# Fitting a nanobody to a cobalamin-dependent protein

The nanobody covers two helical stretches and their neighboring loops on a cobalamin-dependent protein from Actinomycetes. This surface mixes glutamates and arginines with small nonpolar side chains and exposed backbone. All structures and outcomes here are computed predictions, not experimental observations.

Target sequence: MSPRRVVLVELARETTATHVARLLRDAGVEVVHAGYLESAEQIVRTVEQEDPDVVGLLGGPPPRGLREALGDVEVAAIGDKTPEEAAEMLAGVRTHTRHTPSDRAR

Starting nanobody: QVQLQESGGGLVQPGGSLRLSCAASGSNSTILKWGWYRQAPGKQREQVATIRSNGATNYADSVKGRFTISRDNAKNTVYLQMNSLKPEDTAVYYCNAVVATPDGDVEQSWGQGTQVTVSS

Folding the sequences together gives this model.
Amino acid sequence: MSPRRVVLVELARETTATHVARLLRDAGVEVVHAGYLESAEQIVRTVEQEDPDVVGLLGGPPPRGLREALGDVEVAAIGDKTPEEAAEMLAGVRTHTRHTPSDRAR
Amino acid sequence: QVQLQESGGGLVQPGGSLRLSCAASGSNSTILKWGWYRQAPGKQREQVATIRSNGATNYADSVKGRFTISRDNAKNTVYLQMNSLKPEDTAVYYCNAVVATPDGDVEQSWGQGTQVTVSS
């Protein structure tokens, strides 16, 4: 069984991403901390390279149209959640993963 | 603004083949993903196939093994090769492009649609 994989993207120069990453790793989640990205194109390129289960967006609203560009990859905008709430949200999708890694179409 | 022009639709017998084309024009914007979608009468539009700028493809289960999406970057064109056509493939087929904008967002462009009819 593969660990859940999260890409964290910062949409602003200062965010809680380091704190969120630590909480996720403590919970057994594989985390790629992508850092500050300025555009949907950069986010799409990173997701294509990393092939995550979910992209967490911190520090701002998602670029318009990003969900359509990413297709089946889950996009989670953190908004004003605390680092603990954000980590729970990003890790919480795992509560129903009693299966081997599954098709994202569902 | 990216503009999409579809071609290649028509009437074909079951078991036959068609190749749809969709050419993009009007901008040098980066296309992140191309798609073919279809809508049969009385049904919701569904995704048929997509191809990303890195070449990765995705297909609806109903068309896997029969349809192939491909693209020609030099011609700024995407294709849908449709083989072993069935009456259930009858629909209007739409080309879609997901386009990066200069302000860091993404827009979608849609073609006008081309009719595919599979009937004896």

Numbering runs sequentially along each chain, without an antibody scheme. Residues belong to the binder unless identified as the target's.

## 1. R52H+V98I

In CDR2, Arg52 forms a salt bridge with target Glu48 and hydrogen-bonds to the backbone of target Ala69 and Leu70. In CDR3, Val98 touches target Ala69. What does R52H+V98I do?

It ranks far worse than the start. His52 hydrogen-bonds to target Glu48 but loses the salt bridge and backbone bonds, probably for lack of reach. Ile98 keeps valine's contact.

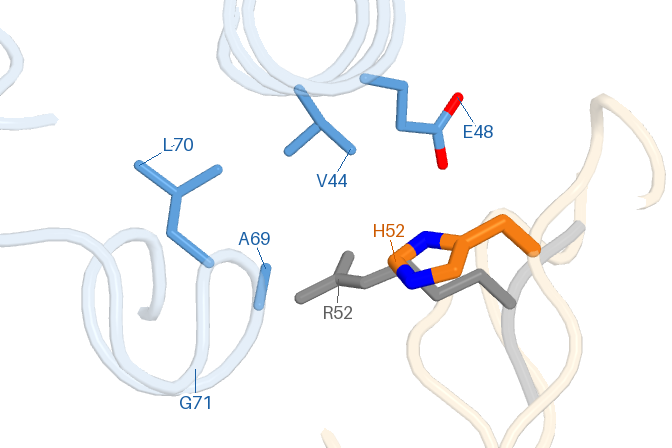
R52H beside target Glu48, Ala69 and Leu70, with the old side chain gray, the new one orange and target residues blue. The close-ups each come from a single predicted structure, whose polar contacts are dashed; the text counts only contacts that most of the models share.

## 2. R52G+A100V+D105Q

Arg52 and Asp105 pair with target Glu48 and Arg64, respectively, while Ala100 touches target Glu41. How does R52G+A100V+D105Q fare?

The calculation strongly disfavors it relative to the start. No reliable pose emerges, though removing two salt bridges is a plausible cause.

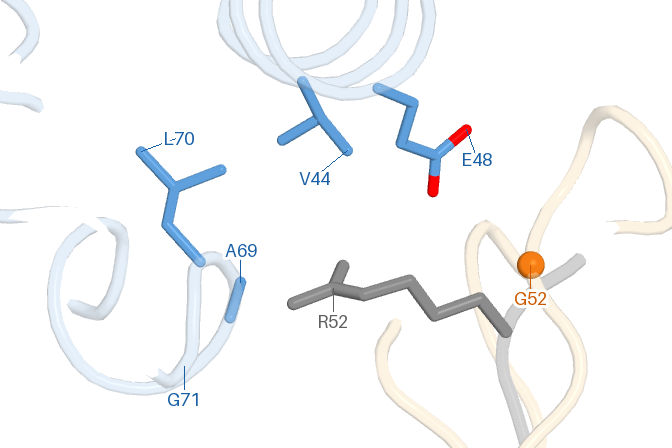
R52G beside target Glu48, Ala69 and Leu70.

## 3. R52L+S53Y

Arg52 pairs with target Glu48, and Ser53 hydrogen-bonds to target Arg45. What follows from R52L+S53Y?

This candidate comes out ahead in the prediction and becomes the best design so far. Leu52 rests against target Glu48, while Tyr53 both bonds to and lies against target Arg45. Thr30 and Asn54 gain hydrogen bonds to target Glu41 and Glu48, respectively. Charged side chains have nonpolar stems, and covering these may outweigh the lost salt bridge.

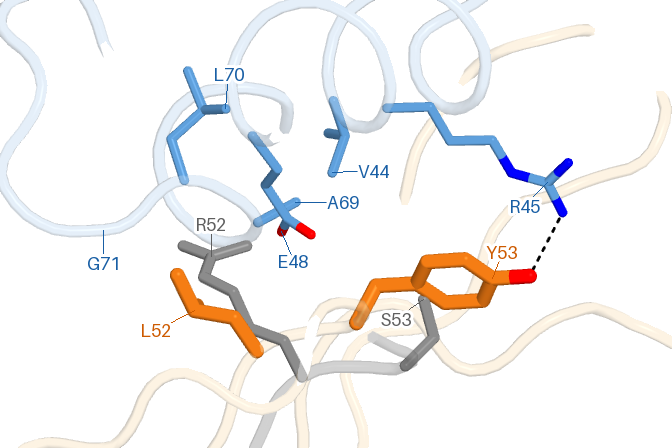
R52L+S53Y with target Arg45 and Glu48.

## 4. L52Q+Y53S

Leu52 and Tyr53 now cover target Glu48 and Arg45. Where does L52Q+Y53S rank?

It ranks far worse than candidate 3. Gln52 finds no steady contact, and Ser53 hydrogen-bonds to both target residues without packing against them. The new bonds from Thr30 and Asn54 disappear. Polar contacts alone seem a poor substitute for covering this helix.

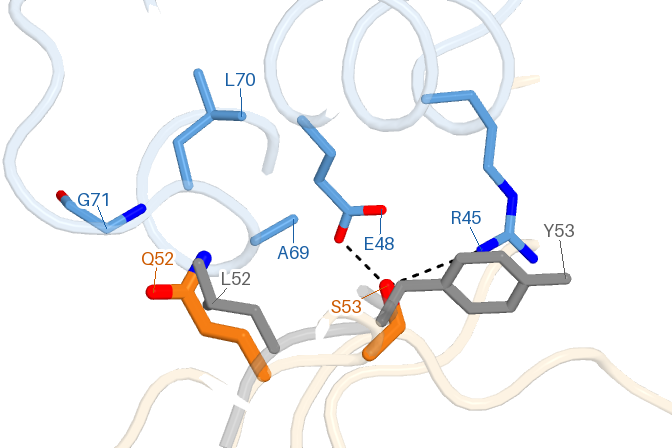
L52Q+Y53S with target Arg45 and Glu48.

## 5. N54F+E107D

Asn54 touches target Glu48 and shares a backbone hydrogen bond with it, whereas Glu107 has no steady partner. What happens with N54F+E107D?

The pair is predicted to be very damaging to candidate 3. Phe54 adds contacts with target Arg45 and Gln49, and Asp107 pairs with target Arg64. However, Leu32 leaves target Ala69 and Lys33 loses its bond to the backbone of target Glu68. These CDR1 losses may outweigh the gains.

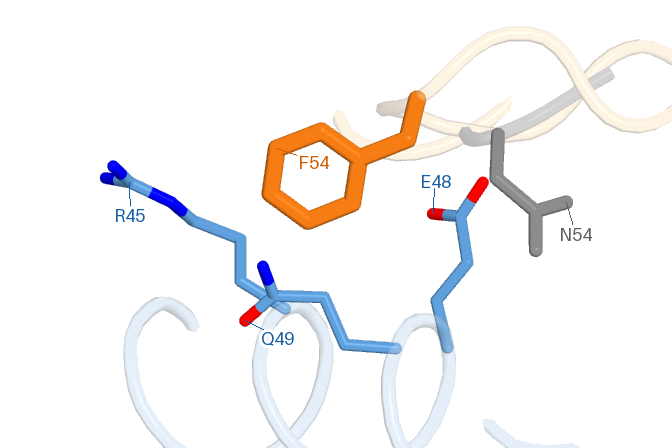
N54F near target Arg45, Glu48 and Gln49.

## 6. L52K+Y53L+N58W

Leu52 and Tyr53 lie against target Glu48 and Arg45, while Asn58 grazes target Asp72. How does L52K+Y53L+N58W compare?

It is computed to be favorable and replaces candidate 3 as the best design so far. Lys52 and Leu53 preserve the packing, Leu53 adds a backbone hydrogen bond with target Glu48, and Trp58 reaches target Ala105. Lysine may suit the glutamate by offering both a hydrocarbon stem and a positive charge, but the three contributions cannot be separated.

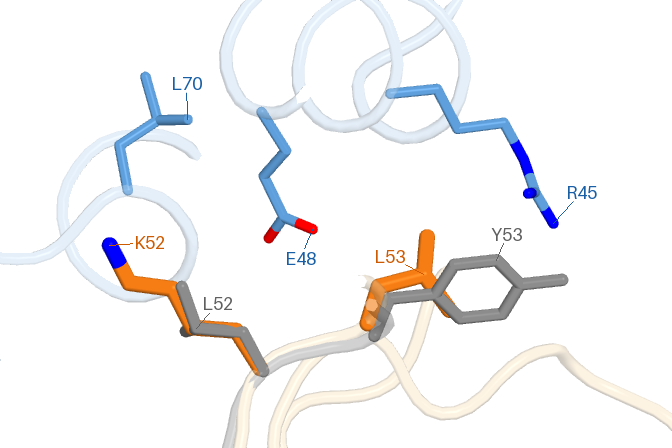
L52K+Y53L near target Arg45 and Glu48, with the old binder overlaid on the new pose.

## 7. L53Y+N54T+V106K

Leu53 and Asn54 contact target Arg45 and Glu48. Val106 sits against target Gly65 and Ala69 and bonds backbone to backbone with target Arg64. What does L53Y+N54T+V106K do?

It comes out far behind candidate 6 in the prediction, with no dependable pose. Tyr53 is accommodated in candidate 3, so suspicion falls on Thr54 or on placing a long, positive lysine near target Arg64.

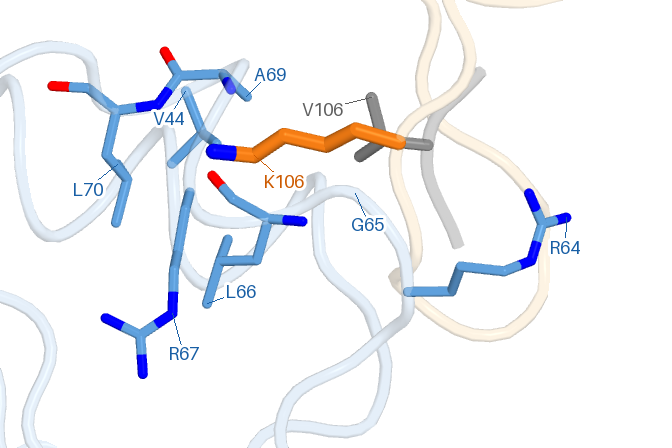
V106K overlaid on the earlier pose, near target Arg64, Gly65 and Ala69.

## 8. L32I+L53M

Leu32 touches target Glu41, and Leu53 touches target Arg45. How does L32I+L53M fare?

It ranks worse than candidate 6. Both new side chains reach target Val44, but position 53 loses its backbone bond with target Glu48, and Gln108 leaves target Glu68. Shape may matter here as much as hydrophobicity.

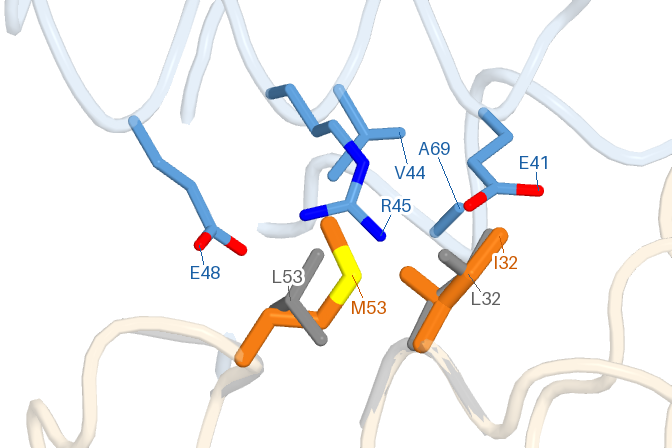
L32I+L53M among target Glu41, Val44, Arg45 and Glu48.

## 9. D105M+V106F

Asp105 holds target Arg64 through a salt bridge and a bond to its backbone, while Val106 meets target Gly65 and Ala69. What comes of D105M+V106F?

The calculation disfavors it against candidate 6. Phe106 spreads onto target Ala40, Val44, Pro63 and Leu66, but Met105 makes neither polar link, and Gly104 loses its backbone bond to target Ala40. The added bulk may displace CDR3.

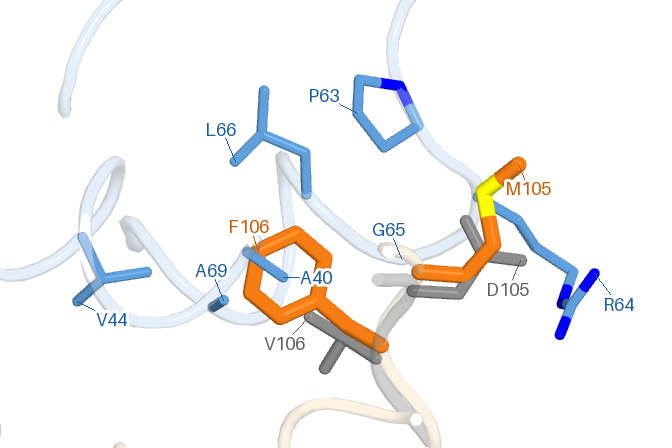
D105M+V106F near target Ala40, Val44, Pro63 and Arg64.

## 10. L32Y+V106Q

Leu32 rests on target Glu41, and Val106 on target Gly65 and Ala69. What is the effect of L32Y+V106Q?

It is computed to be highly unfavorable relative to candidate 6. The pose is uncertain, so crowding by two larger, more polar side chains is only a guess.

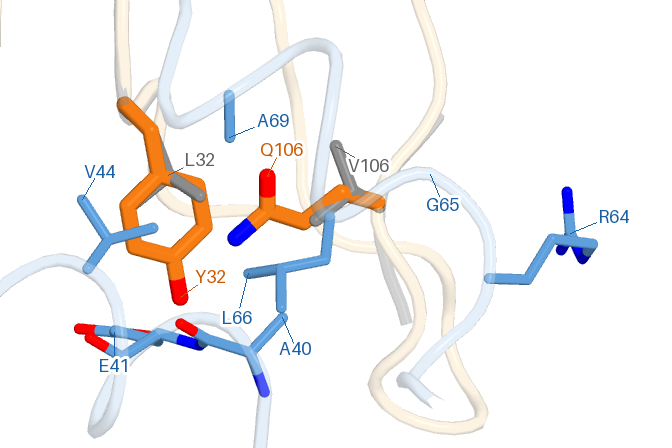
L32Y+V106Q overlaid on the earlier pose, near target Glu41, Gly65 and Ala69.

## 11. N54R+V106L+E107W

Asn54 contacts target Glu48, Val106 meets target Gly65 and Ala69, and Glu107 brushes target Arg64. Where does N54R+V106L+E107W land?

The prediction puts it far behind candidate 6. Arg54 gains no salt bridge, Trp107 has no steady partner, and Leu106 trades target Ala69 for Ala40. Thr30 loses target Glu41, and Asp105 loses its salt bridge, suggesting that the mutations unsettle existing anchors.

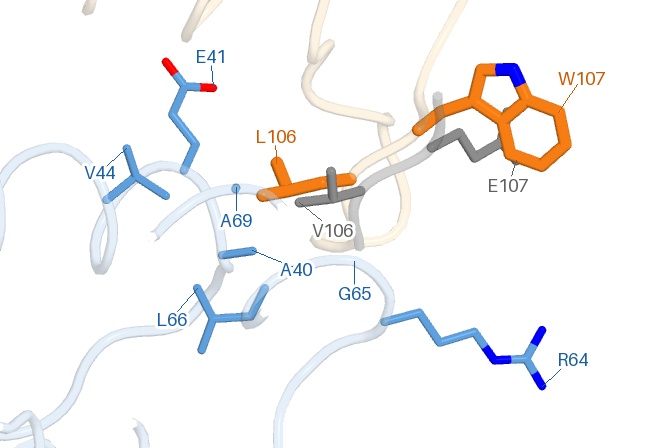
V106L+E107W near target Ala40, Arg64 and Gly65.

## 12. T30L+L53F+V98Y

Thr30 hydrogen-bonds to target Glu41, Leu53 covers target Arg45, and Val98 touches target Ala69. How does T30L+L53F+V98Y compare?

It is predicted to be tolerated, ranking about level with candidate 6, which is retained. Leu30 touches target Glu41 without the hydrogen bond, Phe53 keeps leucine's contacts, and Tyr98 picks up target Glu68 as Gln108 releases it. Gains and losses may cancel.

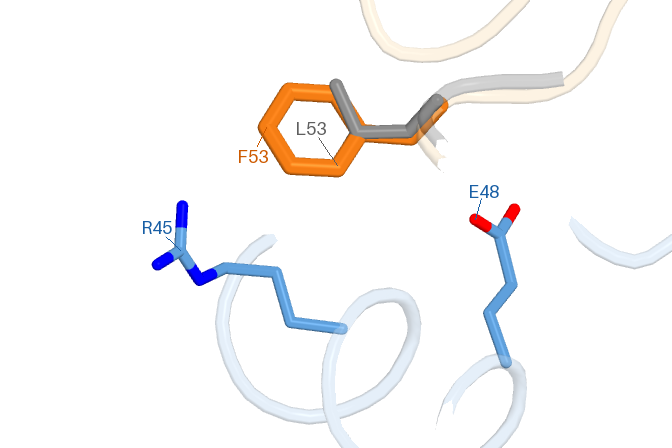
L53F beside target Arg45 and Glu48.

## 13. L53P+D105S+V106I

Leu53 covers target Arg45, Asp105 pairs with target Arg64, and Val106 meets target Gly65 and Ala69. What happens with L53P+D105S+V106I?

It ranks far worse than candidate 6 and cannot be placed reliably. Proline restricts the backbone, serine removes a charge and isoleucine adds bulk, and any of these could contribute.

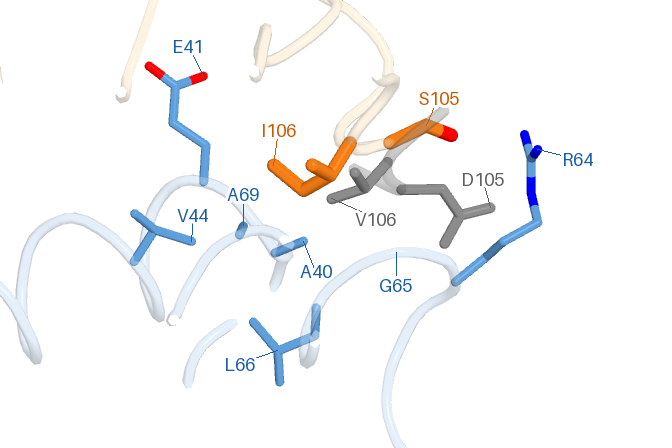
D105S+V106I near target Arg64, Gly65 and Ala69.

## 14. D105N+V106A

Asp105 and Val106 both bond to the backbone of target Arg64, with aspartate also pairing with its charge. What does D105N+V106A do?

The calculation favors it over candidate 6, making it the best design so far. Both bonds survive, and Asp103 takes over the salt bridge. Ala106 keeps target Gly65 and releases target Ala69, which Leu32 now touches, while Val98 gains target Glu68. A smaller residue at 106 may let the loops settle, although Asn105 could share the credit.

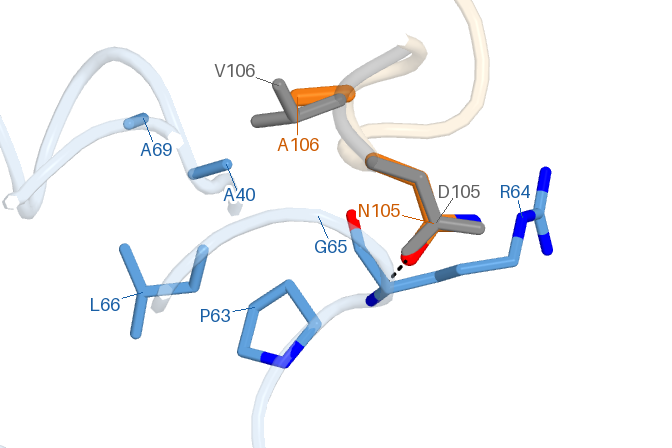
D105N+V106A near target Arg64, Gly65 and Ala69.

## 15. L32W+D103N

Leu32 now touches target Glu41 and Ala69, and Asp103 pairs with target Arg64. How does L32W+D103N fare?

It is predicted to be severely damaging to candidate 14. With no trustworthy pose, tryptophan's bulk and the lost charge both remain possible explanations.

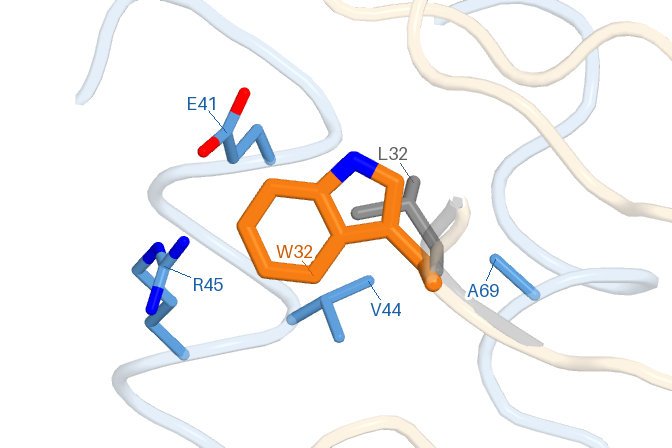
L32W overlaid on the earlier pose, near target Glu41, Val44 and Ala69.

## 16. L32F+L53G

Leu32 spans target Glu41 and Ala69, while Leu53 covers target Arg45. What follows from L32F+L53G?

It comes out far behind candidate 14 in the prediction. Phe32 adds target Ala40 and Val44, but Gly53 leaves target Arg45, and Lys52 no longer rests on target Glu48. Extra CDR1 contact apparently cannot replace CDR2 packing, and the ring may itself fit poorly.

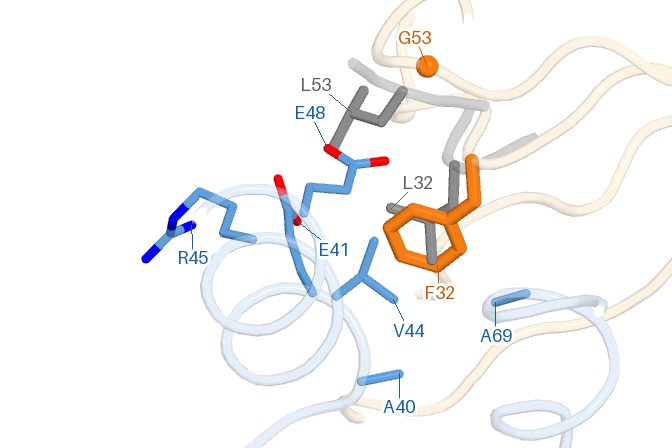
L32F+L53G among target Ala40, Glu41, Val44 and Arg45.

## 17. L32R+K33Q

Leu32 meets target Glu41 and Ala69, and Lys33 bonds to the backbone of target Glu68. Where does L32R+K33Q rank?

It ranks far worse than candidate 14, and no reliable pose is available to explain why. Arginine may fit leucine's space poorly despite the nearby glutamate, or glutamine may fall short of lysine's bond.

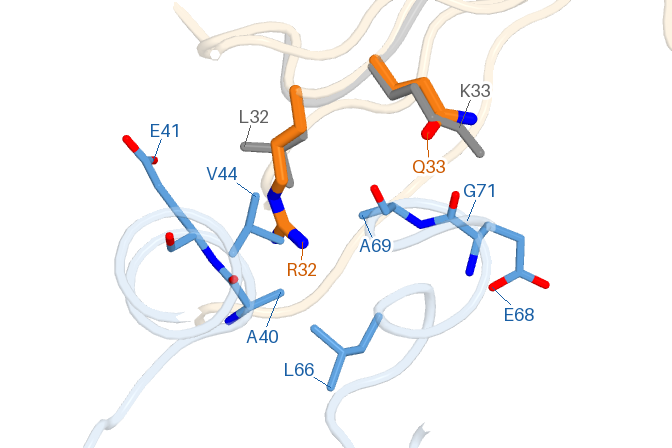
L32R+K33Q overlaid on the earlier pose, near target Glu41, Glu68 and Ala69.

## What this target wants

Candidate 14 is the best design overall. It carries R52K+S53L+N58W+D105N+V106A, ranks far better than the start and has a confidently predicted interface.

Final nanobody: QVQLQESGGGLVQPGGSLRLSCAASGSNSTILKWGWYRQAPGKQREQVATIKLNGATWYADSVKGRFTISRDNAKNTVYLQMNSLKPEDTAVYYCNAVVATPDGNAEQSWGQGTQVTVSS

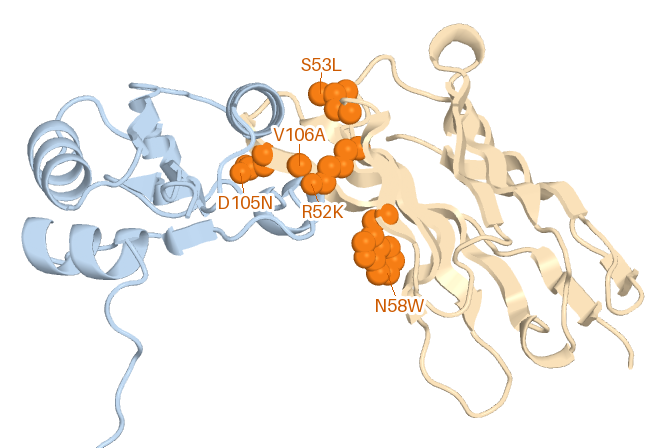
The final complex, with the target pale blue, the binder pale orange and side chains that differ from the start as orange spheres.

Every candidate combines mutations, so preferences at single positions are inferences. In CDR2, the predictions favor covering target Glu48 and Arg45 with hydrocarbon surface: lysine or leucine at 52, and leucine or an aromatic ring at 53, with Asn54 retained. Trp58 is carried along but is not among the final contacts.

In CDR3, they favor backbone hydrogen bonds, from Gly104 to target Ala40 and from Asn105 and a small Ala106 to target Arg64, with an aspartate nearby to pair with that arginine. In CDR1, they favor keeping Leu32 between target Glu41 and Ala69, and Lys33 on the backbone of target Glu68. Positions 30 and 98 appear more permissive.

The predictions disfavor every candidate that replaces Leu32 or Asn54, puts something larger than valine at 106, or introduces glycine at 52 or 53 or proline at 53. Added contact is not expected to help when it costs the anchors already in place.